Engineer: The starting design is a 72-residue minibinder against a bacterial aminopeptidase P N-terminal domain-containing protein.

The target sequence is: MVEYARRRTQLLAELAPNSIAIIASGTEQLPSLDTYFPCRQDSDFLYLTGFPEPEALLVLLLGRSQGETLLFCREREREKECWEGPRLGPERALSQFGLSDAFPISDLDDNLPGLLGGRERVYFPMGRYAHLDWRLRAHRQAIEEAPGNKRSPEMVDLDYQLWELRQRHFMKLTWRRSERR

The binder starts as: MLFDRIKRIFEAAELSPEQKDRARRLLRSFEFDYNLYETGIIDEEKLDELLKKHLEKNRGYFPEIVEEILDN

The two are predicted to dock like this:
């Protein structure tokens, strides 16, 4: 878990202060007749969390220089777990994944306004998941329409920072293997 | 404020270890709602509405606390 926390810290260093970054987990793997897609999870989400479950959302909160890591994930559901396999739930995810807090994914829309409020910027991979795009735009618009609110967060595409982060990681792995000869 | 009353009730409560984990994240959700009020995005009436919504969703884990706050 220390490596994933380091990766998140490296990403946060690229962001403006008083911001929030949001990365969704991937959807279900699409089977095909010949091959399966190799990744069930979003590659950036997995790189930053190591969390293997779908229906999850990583939220990084950045104040002046220190950040918090929040995860929204599926709750434990005994009946569904019997048929679909076990789930960690927010409590175990919090204790095992180096998170600041963890919440049920079903509470996302109740918590997003408070997470977005007062932020100068929202970073997320724009255009990657339509459901995330519409959700964030809807909450931002609700903030703009609230009485007395003159500021809404600027929406900024996170794809460049995520791509750059992954390139730096690849270079570090290459140097480590070279050094171990 | 309802926010302050909720915090006092949860801080004074004798909670099981499982309840403590859930209370911790619930209190974080209250803090997110309070941030909307503190930054002027919502008023106290709307804050109370959001806090009550969070409490109702968690009644199964804190039935006595939620009853005290919402039903009395």
């Amino acid at each position: 878990m220390v490596e994933y926390a380091r990766r998140r810290t490296q990403l946060l260093a690229e962001l403006a202060p008083n911001s929030i970054a949001i990365i969704a987990s991937g959807t279900e793997q699409l089977p095909s007749l010949d091959t399966y897609f190799p990744c069930r999870q979003d590659s950036d989400f997995l790189y930053l969390t190591g969390f293997p479950e779908p229906e999850a959302l990583l939220v990084l909160l950045l104040g002046r220089s220190q950040g918090e890591t929040l995860l929204f994930c599926r709750e434990r559901e005994r009946e569904k777990e019997c048929w679909e396999g076990p789930r960690l739930g927010p409590e175990r995810a919090l204790s095992q994944f180096g998170l600041s807090d963890a919440f049920p994914i079903s509470d996302l829309d109740d918590n997003l306004p408070g997470l977005l409020g007062g932020r100068e910027r929202v970073y997320f991979p724009m255009g990657r998941y339509a459901h995330l795009d519409w959700r964030l735009r809807a909450h931002r618009q609700a903030i703009e329409e609230a009485p007395g609110n003159k500021r809404s967060p600027e929406m900024v595409d996170l794809d460049y920072q995520l791509w750059e982060l992954r390139q730096r990681h690849f270079m570090k792995l290459t140097w480590r293997r070279s050094e171990r000869r | 404020m309802l926010f302050d009353r909720i915090k006092r009730i949860f801080e004074a409560a004798e909670l099981s270890p499982e309840q403590k984990d859930r209370a911790r994240r619930l209190l974080r959700s209250f803090e997110f709602d309070y941030n909307l009020y503190e930054t002027g995005i919502i008023d106290e009436e709307k804050l109370d509405e959001l806090l009550k919504k969070h409490l109702e969703k968690n009644r199964g884990y804190f039935p006595e606390i939620v009853e005290e706050i919402l039903d009395n």

How does it sit?

Analyst: Every structure and outcome here is computed, with no experiment behind it. Binder helix 2 makes most of the contact. Its Arg22, Arg24, Arg25 and Arg28 form salt bridges among target Glu68, Glu75, Glu91 and Asp101. Binder Phe32 rests in a patch around target Phe103 and Leu115, while binder Asn35, Leu36 and Ile41 follow the target's glycine-rich stretch. From helix 3, binder Lys53, His54 and Lys57 face target Asp110.

Engineer: That is our template, the design to beat. True or false: F3Y with G60K would cost the binder some binding.

Analyst: False; predicted binding is retained. Position 3 in helix 1 and position 60 in helix 3 make no lasting contact with the target before or after. The template stays.

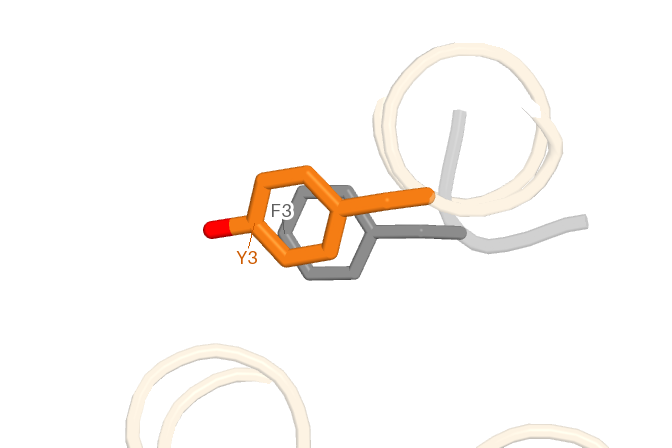
F3Y is shown with no target residue near enough to draw; close-ups use gray for the old side chain, orange for the new and blue for the target. These views use one predicted model apiece and draw its polar contacts as dashes; the text goes by what most predictions agree on, which may be fewer bonds.

Engineer: What's N35R with H54Y likely to do to binding?

Analyst: Likely diminish it greatly, and the mutant cannot be placed reliably. In the template, binder Asn35 hydrogen-bonds to the backbone of target Gly114 and Gly117, and binder His54 leans on target Asp110. A long arginine may fit poorly where a short amide meets backbone, but the tyrosine could also be responsible.

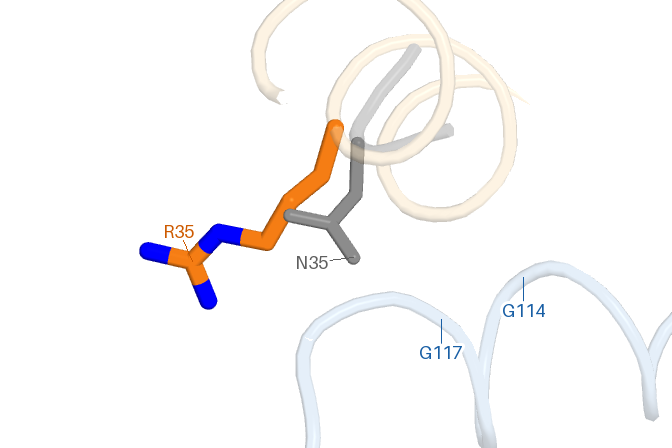
N35R is overlaid on the template's pose, beside target Gly114 and Gly117.

Engineer: Would R22E, R24P and I41V strengthen the binder's grip?

Analyst: No, the predicted grip is much weaker, with no dependable pose. Binder Arg22 and Arg24 pair with target Glu75 and Asp101 in the template. Glutamate reverses one charge, while proline removes the other and may disrupt helix 2. Valine also shortens the loop side chain touching target Gly117. Any of these could contribute.

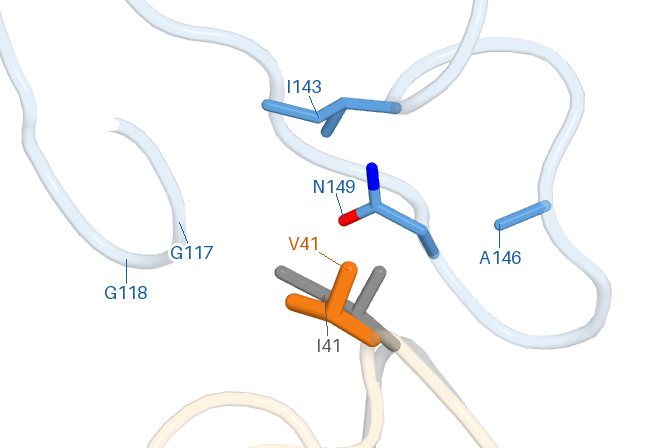
I41V is overlaid on the template's pose, near target Gly117, Gly118 and Ile143.

Engineer: Does the mutant with S29Q and K53R bind more tightly than the template?

Analyst: Yes, it is predicted to bind much more tightly, and it becomes the template. Binder Ser29 in helix 2 only hydrogen-bonds to target Asn111. The longer glutamine keeps that bond, adds one to target Asp107, and lies against target Phe103 and Asn111. Binder Arg53 preserves the lysine's salt bridge to target Asp110.

Elsewhere, binder Arg25 gains target Glu75 and binder Ile41 reaches target Ile143, while binder Arg28 and Phe32 lose target Asp101 and Leu70, respectively. Glutamine's reach is a plausible explanation, though neither mutation appears alone.

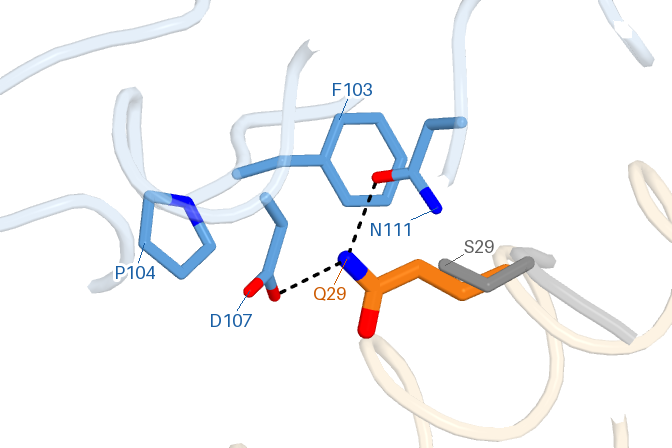
S29Q is shown with target Phe103, Pro104, Asp107 and Asn111.

Engineer: True or false: N35T with K57R would cost binding.

Analyst: True, predicted binding falls sharply and the pose becomes uncertain. Threonine is shorter and branched, so it may miss binder Asn35's bonds to the target backbone. Binder Lys57 bridges target Asp107 and Asp110, and arginine keeps its charge but changes its shape. We keep the template.

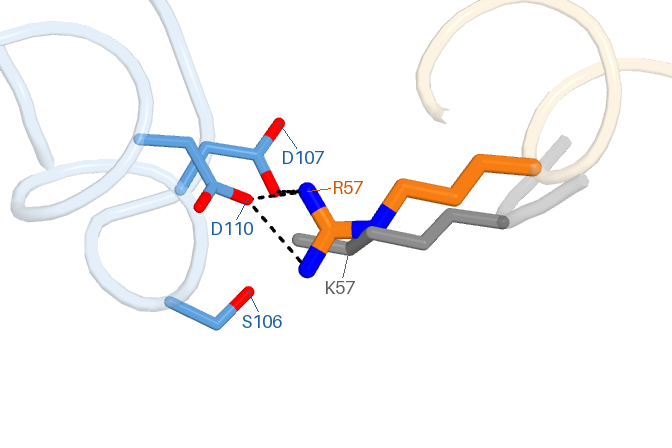
K57R is shown with target Ser106, Asp107 and Asp110.

Engineer: What are R28K and I41L likely to do?

Analyst: Likely diminish binding. Binder Lys28 still touches target Phe103 but lacks arginine's salt bridge to target Glu68, perhaps because it is shorter. Binder Leu41 keeps target Ile143 but loses isoleucine's contacts with target Gly117 and Lys150. Even these conservative mutations cost contacts, and neither is kept.

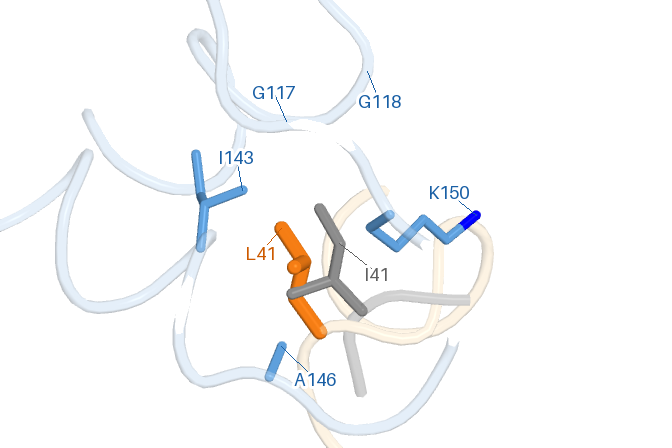
I41L is shown near target Gly117, Ile143 and Lys150.

Engineer: Would R24H, R28M and L36S strengthen the grip?

Analyst: No, the modelled grip weakens greatly, and no trustworthy pose emerges. The mutant gives up binder Arg24 and Arg28, which pair with target Asp101 and Glu68. It also puts a small polar serine where binder Leu36 covers target Pro113 and Gly114. Losing both charge and nonpolar surface may be too much.

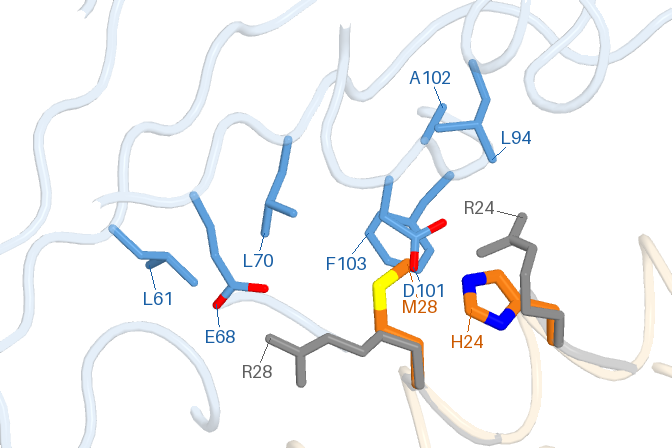
R28M and R24H are overlaid on the template's pose, near target Glu68, Asp101 and Phe103.

Engineer: Does the mutant with R22M and R28L bind more tightly?

Analyst: No; predicted binding is far weaker, without a reliable placement. In the template, binder Arg22 pairs with target Glu75 and Glu91, and binder Arg28 with target Glu68. Methionine and leucine cannot form salt bridges, which suggests that nonpolar bulk is a poor substitute on this acidic surface.

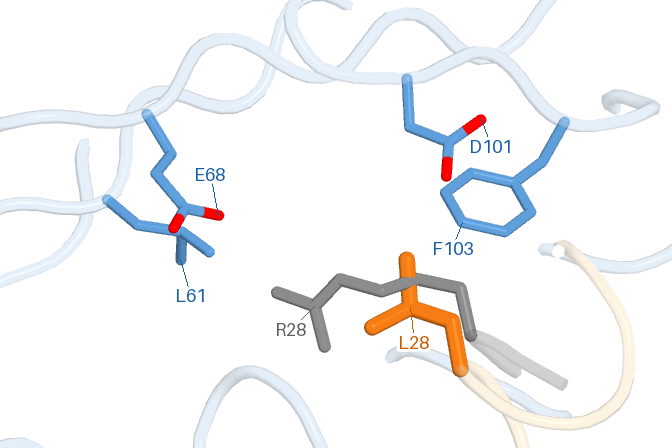
R28L is shown with target Leu61, Glu68, Asp101 and Phe103.

Engineer: True or false: F32W with G40D would cost binding.

Analyst: True, and the predicted loss is large. Binder Trp32 keeps phenylalanine's contacts with target Phe103, Asn111, Gly114 and Leu115, and adds target Leu70 and Phe72. Binder Arg28 regains target Asp101, but binder Arg25 loses target Glu75 and Pro104, and binder Gln29 loses its hydrogen bond to target Asn111.

Loop position 40 only grazes the target with either residue. The larger ring may displace its neighbours, or the loop may need glycine's flexibility; the contacts don't settle it.

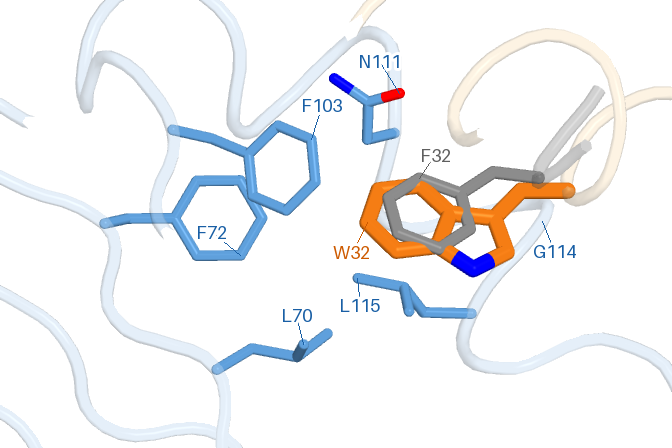
F32W is shown among target Leu70, Phe72, Phe103 and Leu115.

Engineer: What are T39Q, H54R and G60K likely to do?

Analyst: Likely enhance binding, so this mutant becomes the template. Binder Thr39, late in helix 2, only brushes target Gly118 and Lys150, whereas glutamine settles against that glycine. Binder His54 simply leans on target Asp110, whereas arginine hydrogen-bonds to its backbone and to target Asn111. Binder Gln29 gives up its own bond to that asparagine.

Binder Lys60 stays clear of the target and made no evident difference alongside F3Y. The longer reach at 39, 54 or both is therefore the likelier cause.

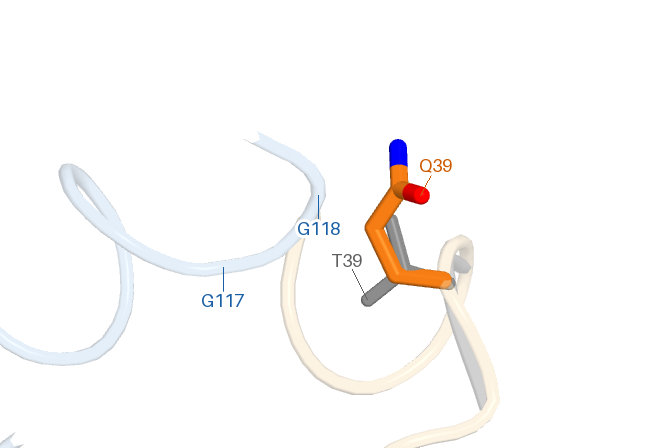
T39Q is shown beside target Gly117 and Gly118.

Engineer: Would N35Q with I41Y strengthen the grip?

Analyst: No, it weakens the predicted grip. Binder Tyr41 keeps target Gly117 and Lys150, adds target Ile143 and Gly118, and hydrogen-bonds to the Gly118 backbone. Binder Arg28 and Arg54 also gain contacts, with target Asp101 and Asp110. But binder Gln35 only skims target Gly114, losing asparagine's backbone bonds. Those bonds may depend on exact length and outweigh the additions. The template stays.

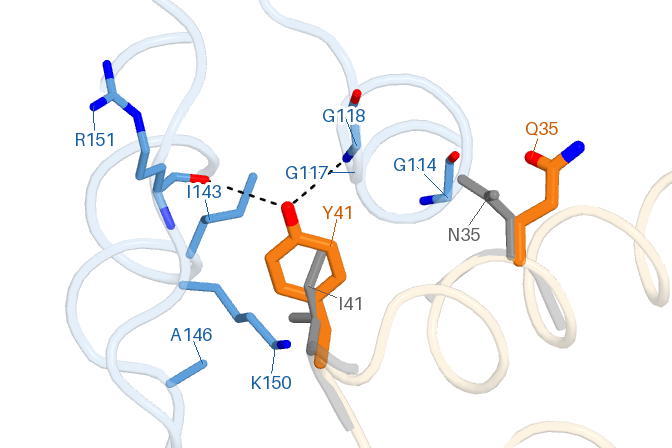
I41Y and N35Q are shown near target Gly114, Gly117, Gly118 and Ile143.

Engineer: Does the mutant with E38Q and E67A bind more tightly?

Analyst: No, predicted binding is essentially unchanged. Binder positions 38 in helix 2 and 67 in helix 4 don't engage the target with either residue, which may be why their charge matters little. Neither mutation is kept.

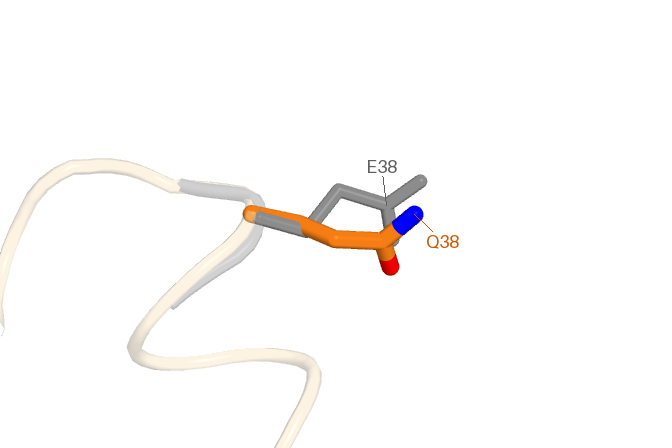
E38Q is shown with no target residue near enough to draw.

Engineer: True or false: R24F, R25E and F32L would cost binding.

Analyst: True, predicted binding drops steeply and the placement is unreliable. Binder Arg24 only grazes target Leu94 in this template. Binder Arg25, however, bridges target Glu75 and Glu91 and lies across target Phe103 and Pro104, so glutamate would probably be repelled. Leucine may also fit binder Phe32's patch less well than the flat ring.

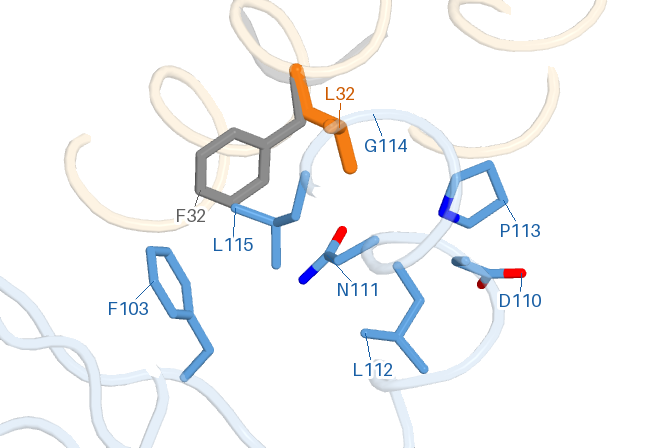
F32L is overlaid on the template's pose, near target Phe103, Asn111, Gly114 and Leu115.

Engineer: What are R24Q, R28K and F32Y likely to do?

Analyst: Likely diminish binding greatly, and the modelled pose shifts. Binder Gln24 and Lys28 fail to hold the target, and binder Tyr32 retains only target Phe103. Binder Asp21, Gln29 and Asn35 lose contacts too, despite new ones from binder Leu50 and Lys57 to target Asp110 and Ser106. Tyrosine's hydroxyl may not suit the largely nonpolar patch, though the lost bridge to target Glu68 could also matter. The template stays.

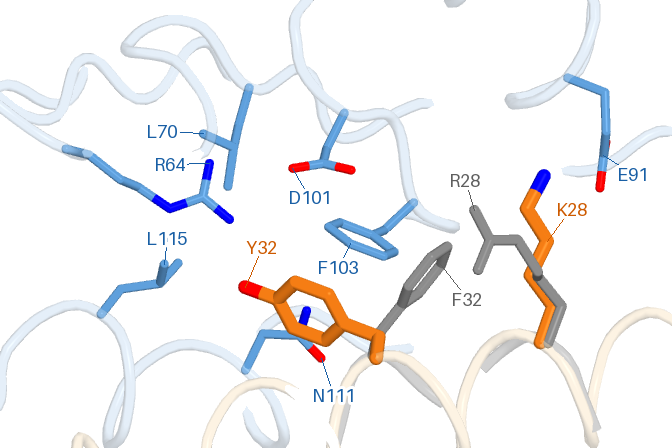
F32Y and R28K are shown with the old binder overlaid on the new pose, near target Leu70, Asp101, Phe103 and Leu115.

Engineer: Would E18K with E67A strengthen the grip?

Analyst: No, predicted binding stays roughly where it was. Binder positions 18 in helix 2 and 67 in helix 4 remain out of contact. Making the binder more positive seems to offer little without a target partner in reach.

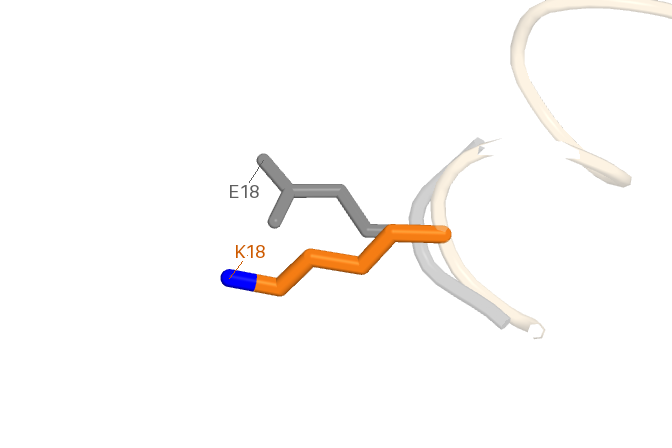
E18K is shown with no target residue near enough to draw.

Engineer: Which design comes out best?

Analyst: The template carrying S29Q, T39Q, K53R, H54R and G60K. Its interface is confidently modelled, and it is predicted to bind far better than the start.

Its sequence is: MLFDRIKRIFEAAELSPEQKDRARRLLRQFEFDYNLYEQGIIDEEKLDELLKRRLEKNRKYFPEIVEEILDN

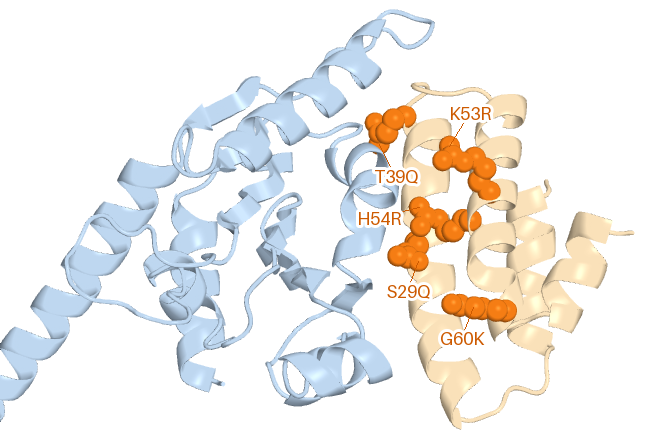
The final complex shows the target in pale blue, the binder in pale orange and the changed side chains as orange spheres.

Engineer: What does this target want from a binder?

Analyst: The predictions favor a helix 2 with arginines at 25 and 28, which pair with target glutamates while lying against target Phe103. They favor phenylalanine at binder position 32 for the patch around target Leu115. Along the target's glycine-rich stretch, they favor binder Asn35 for backbone hydrogen bonds, with Leu36 and Ile41 for nonpolar contact.

The predicted gains come with longer polar side chains on the binder: Gln29 reaching target Asp107, Gln39 meeting target Gly118, and Arg54 bonding to target Asp110 and Asn111, where binder Lys57 adds a salt bridge.

The predictions argue against removing or reversing the charge of the interface arginines, putting proline in helix 2, or replacing binder Arg28, Phe32 or Asn35, even with close relatives. Since all the mutations come in groups, each single-position preference remains an inference.